The target was the response regulator receiver protein from Oleidesulfovibrio.

Target sequence: MTANDSPHVLLVDDEPAFGDVLARRLRRRNIRVTHALDGDTALRMLLNNEFSAVLLDLKMSGISGLEILNVLSRMVPDVPVIMISGHADQETVAHCLANGACQYLPKPCDADEIVSIITRMQKN

Starting minibinder sequence: NEEKELVKAFIKVGLKLFEEVEENGSKRAFKMLVSLLELDEEEAEELIELFESGDIDEVAKIIKEKMKEMEEEQ

The predicted pose of the binder on its target:
Amino acid sequence: MTANDSPHVLLVDDEPAFGDVLARRLRRRNIRVTHALDGDTALRMLLNNEFSAVLLDLKMSGISGLEILNVLSRMVPDVPVIMISGHADQETVAHCLANGACQYLPKPCDADEIVSIITRMQKN
Amino acid sequence: NEEKELVKAFIKVGLKLFEEVEENGSKRAFKMLVSLLELDEEEAEELIELFESGDIDEVAKIIKEKMKEMEEEQ
Repeated sequence: MTANDSPHVLLVDDEPAFGDVLARRLRRRNIRVTHALDGDTALRMLLNNEFSAVLLDLKMSGISGLEILNVLSRMVPDVPVIMISGHADQETVAHCLANGACQYLPKPCDADEIVSIITRMQKN
Repeated sequence: NEEKELVKAFIKVGLKLFEEVEENGSKRAFKMLVSLLELDEEEAEELIELFESGDIDEVAKIIKEKMKEMEEEQ
């Protein structure tokens, strides 16, 4: 894992076990991962780091993933946001995409698909 | 009341970004704040010029007024 040229992903998810597993799978694919357990922590990380993408859980305790999505689409419009969720209906998925999410992925997330999305955004 | 909750989130984030600008002069936080406020090009250019000249008090005044406008539009 090289630190300087590898994509750096911010994972925003309040489930430590899910986040640890996903982060480990992404790191094996040469992706740097920072895991934030809540929205306030995620904002601090965004202030101090540049990320290639944000993986954002739709359902979290406290500040909702949808509220964070709307803030990110304006605050860092050039950073792709991938929504993740275990339970989302078609209306919710459509709402996320309409509000700036570049993709929606169901849990458990496929790390290869995440890498593909990130790689596509960087080369274009 | 989806729109009201969205504005509350923008204000909360805007205040955190504003604190970073005031305390540390963060260019990154300032750019994020300008993007968040939906300023037109002229407003953004004026604010950027004030920030680059170090007139943080005037930047703060303009940002606070803009955020109050966003709240009142609810």

Every structure and every statement about binding here came from a prediction, and none was measured.

## Mutant 1: F10I

With the F10I change in binder helix 1, predicted binding increased greatly over the starting design. The start had no reliable placement on the target, whereas the mutant settled with I10 against target R74. A smaller, branched side chain may have fitted where the aromatic ring could not, though there were no earlier contacts to compare. This mutant became the baseline.

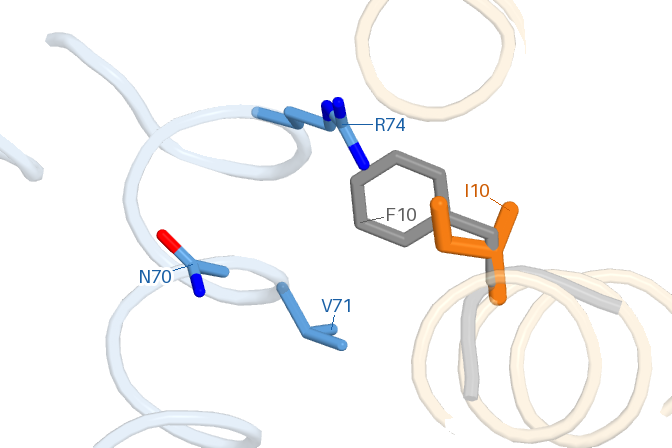
F10I near target N70, V71 and R74, with the old side chain in gray, the new one in orange and target residues in blue. Here and below, any dashes link polar atoms that lie close in one sampled model; a bond that most other predictions lack is treated as absent in the text.

## Mutant 2: A9S and L36M

The binder bearing A9S and L36M fell far short of the baseline in predicted binding. In helix 1, A9 had grazed target V71, and serine added only a faint contact with target E67. In helix 2, L36 had rested on target M75, and methionine reached target R74 as well. Meanwhile, binder K16, S35 and E38 lost their packing against target L43, M75 and R74, respectively. This suggested a broadly disturbed fit, which could not be assigned to either change alone. Neither was kept.

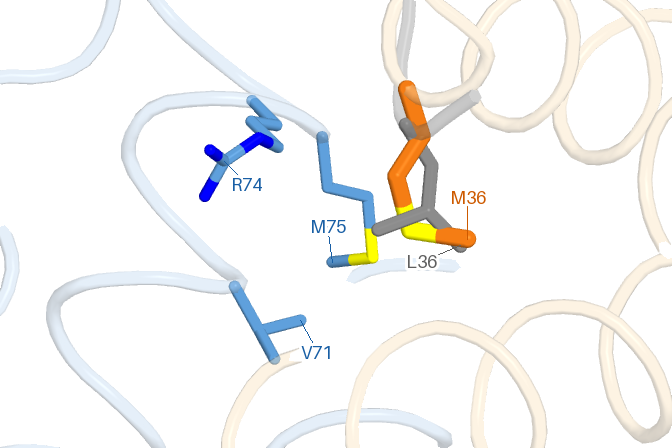
L36M beside target V71, R74 and M75.

## Mutant 3: L17F

The L17F change seemed to hurt predicted binding badly. L17, in helix 1, had lain against target L47 and M75, but with phenylalanine the binder could no longer be placed reliably. Both side chains are hydrophobic, so the likely problem was the size and shape of the ring. Leucine stayed.

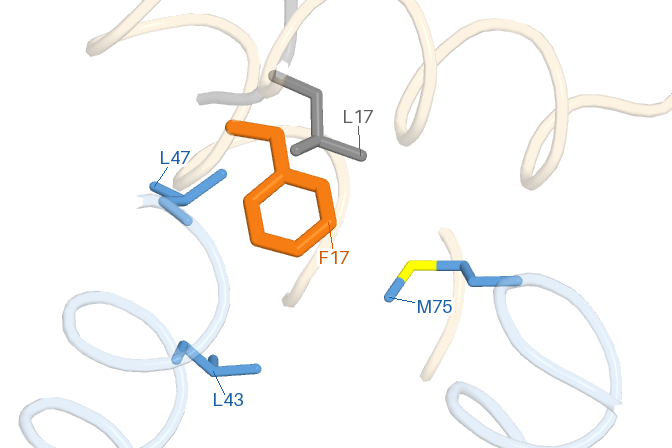
L17F beside target L43, L47 and M75.

## Mutant 4: E5R

The modeled complex suggested that E5R tightened binding relative to the baseline. E5, in helix 1, had held a negative charge close to the equally negative target E67. Arginine lay against that glutamate and formed a salt bridge with it, so the gain probably came from turning repulsion into attraction. E5R joined F10I in the baseline.

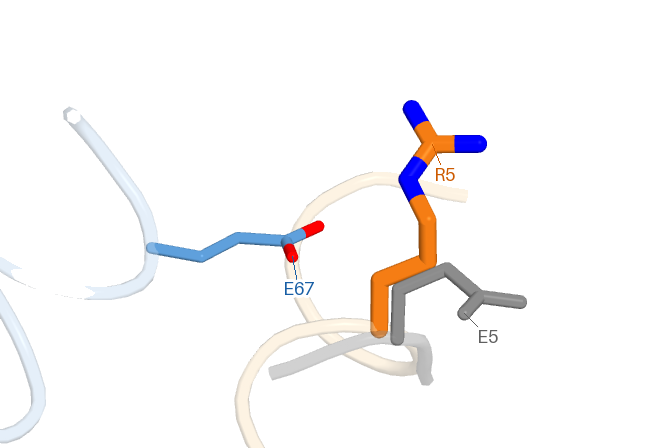
E5R beside target E67.

## Mutant 5: K16L and S35G

When K16L and S35G were modeled together, the complex was destabilized. K16, in helix 1, had formed a salt bridge with target D40 and leaned on target L43, while leucine met target R44 instead. S35, in helix 2, had hydrogen-bonded to the backbone of target R74 and touched target M75, while glycine only brushed R74.

Binder L17 and R28 also lost their packing against target L47, as did binder M32 against target L46. Removing either polar interaction could have mattered, as could glycine's tendency to loosen a helix. Both changes were dropped.

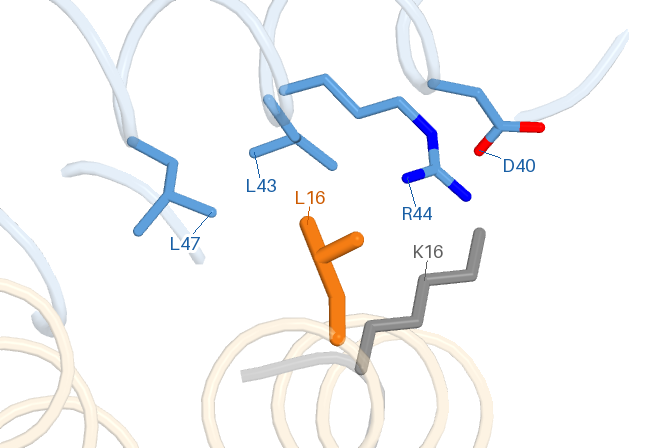
K16L beside target D40, L43, R44 and L47.

## Mutant 6: I10L and E38D

Introducing I10L and E38D was predicted to weaken binding. Leucine at binder position 10 kept the contact with target R74 and added target V71. E38, in a binder loop, had lain against R74 and formed a salt bridge with it, but aspartate made no lasting contact. Being one carbon shorter, it may have had the charge without the reach, although its effect was not separated from that of I10L. The baseline was unchanged.

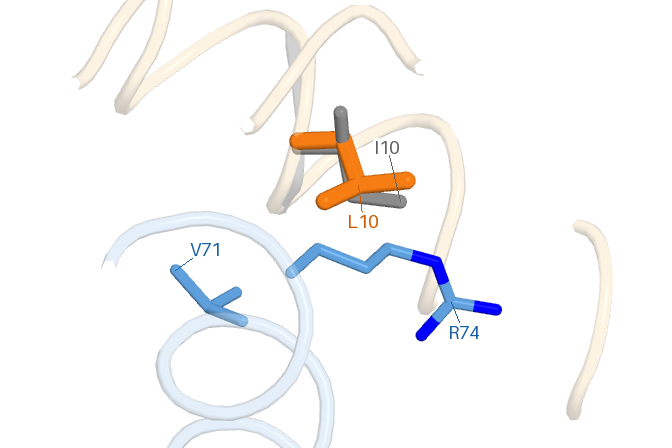
I10L beside target V71 and R74.

## Mutant 7: L6M

With L6M, binding was expected to stay about level with the baseline. At this helix 1 position, leucine and methionine both rested on target N70, as might be expected of similar nonpolar side chains. Binder L36 gained a contact with target V71 without evident benefit, and the change was not kept.

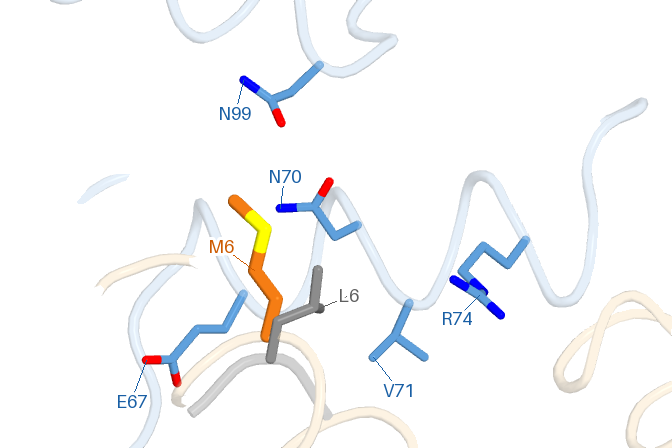
L6M among target E67, N70, V71, R74 and N99.

## Mutant 8: A9R and R28I

The binder bearing A9R and R28I greatly underperformed the baseline in the prediction and had no dependable bound arrangement. R28, in helix 2, had hydrogen-bonded to the backbone of target L46, L47 and N49, lain against L47 and formed a salt bridge with target E50. An isoleucine side chain cannot supply those polar interactions. Arginine in place of the small A9 might also have crowded target V71, so either change could have contributed. Both were discarded.

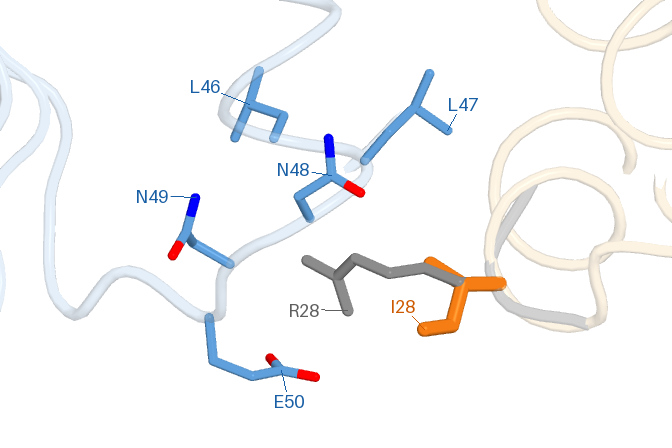
R28I, with the mutant laid onto the baseline's pose, near target L46, L47, N48, N49 and E50.

## Mutant 9: L6N and V59I

Together, L6N and V59I seemed to help predicted binding. N6 sat against target N70 as leucine had, and binder position 59, in helix 4, had no persistent target contact before or after. Binder L36 gained a contact with target V71, but that had also happened with L6M, which brought no gain. The contacts therefore did not explain the improvement, and neither change could be credited alone. Both entered the baseline, alongside F10I and E5R.

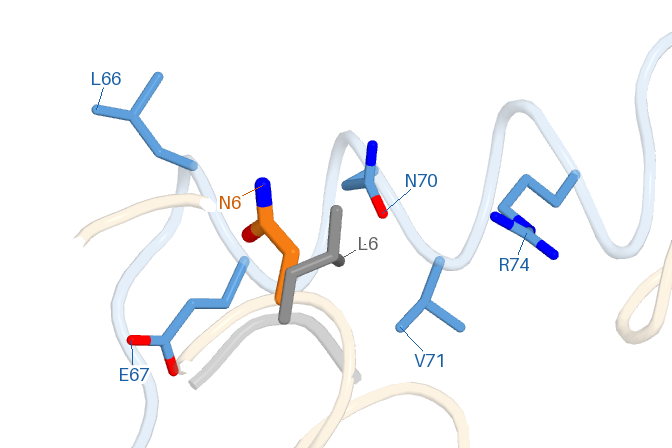
L6N among target L66, E67, N70, V71 and R74.

## Mutant 10: M32Y

The modeled complex suggested that M32Y left binding essentially unchanged. M32, in helix 2, had covered the hydrophobic patch of target L46, L47, M75 and V76. Tyrosine covered the same residues and added a hydrogen bond to the backbone of L46. That bond may only have repaid the cost of taking the hydroxyl out of water. Methionine was retained.

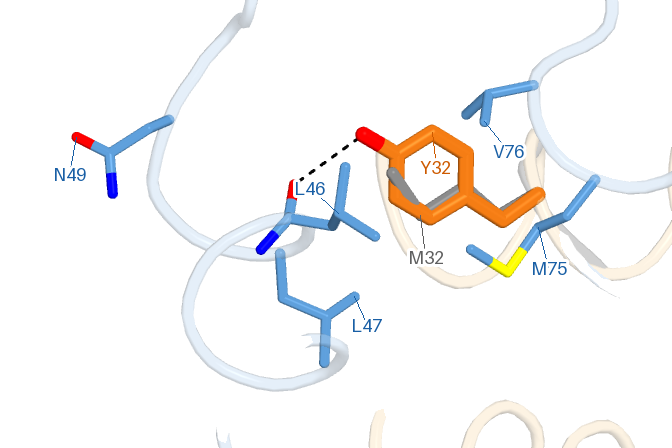
M32Y among target L46, L47, N49, M75 and V76.

## Mutant 11: S35N

When S35N was modeled, the stability of the complex was largely unaffected. Serine had hydrogen-bonded to the backbone of target R74, whereas asparagine bonded to that of target M75, and both leaned on M75. One backbone bond apparently substituted for the other. The baseline kept serine.

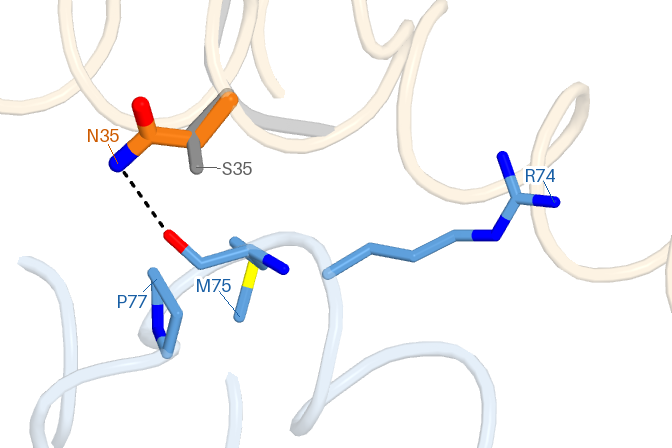
S35N beside target R74, M75 and P77.

## Mutant 12: R28S

Introducing R28S was predicted to weaken binding sharply. Serine kept a hydrogen bond to the backbone of target L47, but lost the packing there, the bonds to target L46 and N49, and the salt bridge with target E50. A small polar group evidently could not replace arginine, whose long chain and broad, charged tip can reach several partners at once. R28 stayed.

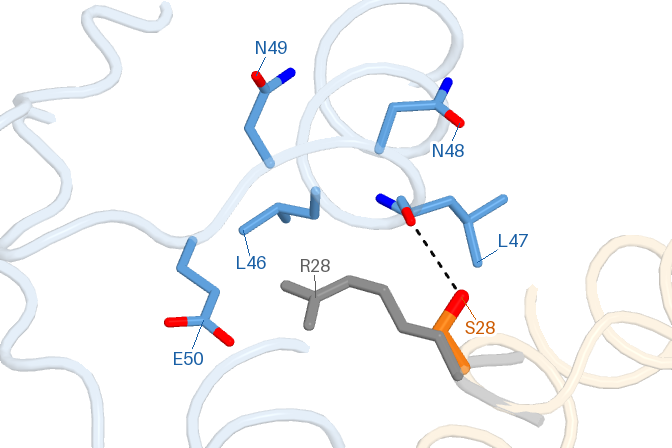
R28S near target L46, L47, N48, N49 and E50.

## Mutant 13: E20L

With E20L, expected binding dropped far below the baseline. E20, in helix 1, had only skimmed target L47, yet the mutant had no trustworthy position on the target. So slight a contact did not explain the loss. The glutamate may have helped through longer-range charge effects or by supporting the binder's own structure. The change was dropped.

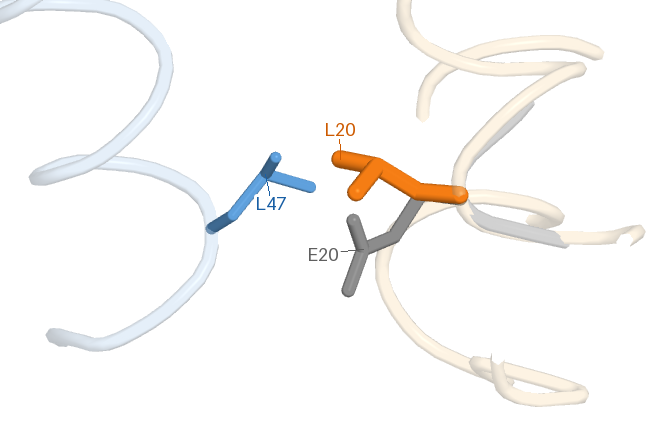
E20L, with the mutant laid onto the baseline's pose, near target L47.

## Mutant 14: R28Y

The binder bearing R28Y was predicted to perform far worse than the baseline. Where arginine had gripped the target backbone at L46, L47 and N49 and paired with target E50, tyrosine yielded no convincing complex. It is large and can hydrogen-bond, but it lacks arginine's positive charge and multiple donors. Serine and isoleucine lack these too, which pointed to a need for that particular chemistry. Arginine was again retained.

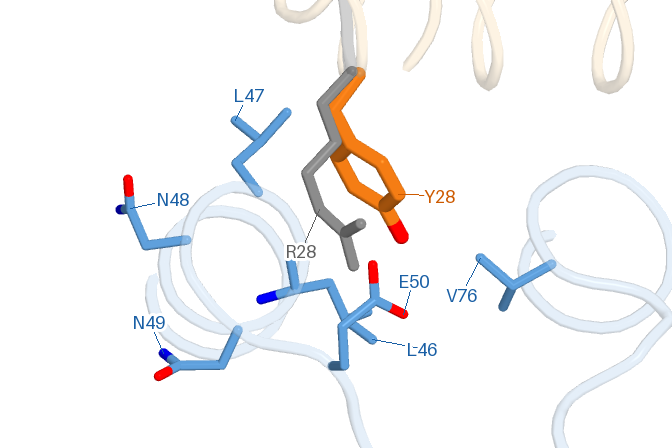
R28Y, with the mutant laid onto the baseline's pose, near target L46, L47, N48, N49, E50 and V76.

## Mutant 15: E43T

The E43T change seemed to do little to predicted binding. Neither glutamate nor threonine at this helix 3 position made sustained contact with the target, which probably explained why the charge was dispensable. The change was not carried forward.

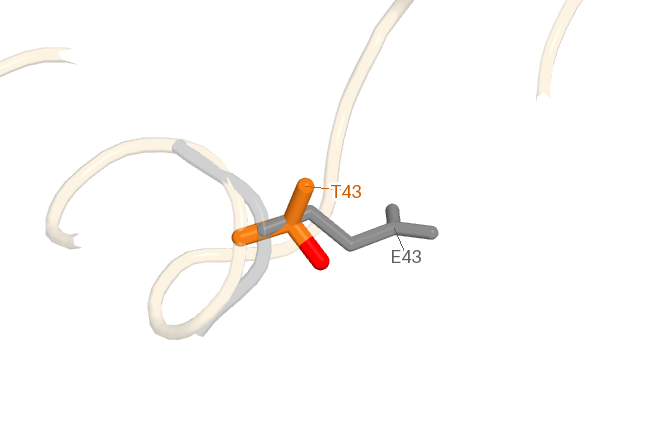
E43T, with no target residue close enough to be drawn.

## Mutant 16: K12S

The modeled complex suggested that K12S made no appreciable difference to binding. K12, in helix 1, had made only glancing contact with target D40, and serine had no regular partner. The baseline's salt bridge to D40 came from binder K16, so K12 apparently had little to lose. The baseline stayed as it was.

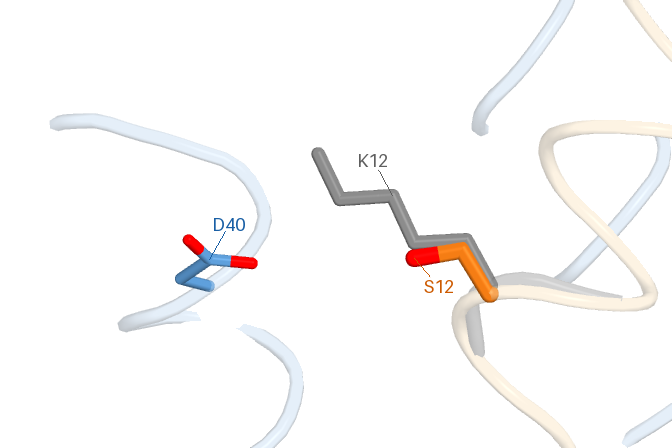
K12S near target D40.

## Mutant 17: N1S

When N1S was modeled, the complex was about as stable as before. This position lay in the loop at the binder's amino terminus, where neither residue engaged the target consistently, so exchanging small polar side chains presumably mattered little. The change was not kept.

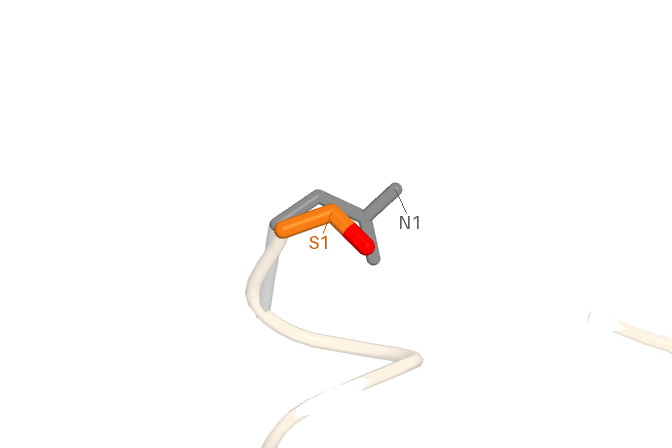
N1S, with no target residue near enough to be shown.

## The final design

The best design was mutant 9, carrying E5R, L6N, F10I and V59I. Its predicted binding was far better than that of the start, and its interface was modeled with confidence.

Final sequence: NEEKRNVKAIIKVGLKLFEEVEENGSKRAFKMLVSLLELDEEEAEELIELFESGDIDEIAKIIKEKMKEMEEEQ

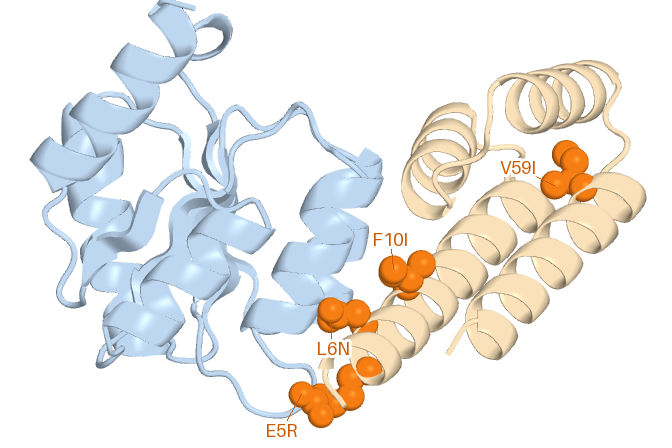
The whole final complex, with the target in pale blue, the binder in pale orange and side chains that differ from the start as orange spheres.

## What the target wanted

The predictions favored a hydrophobic center supplied by binder helices 1 and 2, with V13, L17, M32 and L36 covering target L43, L46, L47, V71, M75 and V76. Aliphatic side chains were strongly preferred to phenylalanine at binder I10 and L17, whereas position 32 accepted tyrosine.

Around that center, they favored complementary charges: binder R5 with target E67, binder K16 with target D40, and binder E38 with target R74, although K16 and E38 were changed only in double mutants. The clearest requirement was arginine at binder position 28, which both paired with target E50 and bonded to the neighboring backbone. Binder position 35 suited serine or asparagine, each able to bond to the target backbone. Binder N6 lay against target N70, and binder E2, never varied, hydrogen-bonded to target H95.

The predictions argued against a negative charge at binder position 5, phenylalanine at 10 or 17, leucine at 20 and every replacement tried for R28. They also disfavored the pairs A9S with L36M, K16L with S35G, and I10L with E38D. The changes tried at binder positions 1, 12 and 43 made little difference.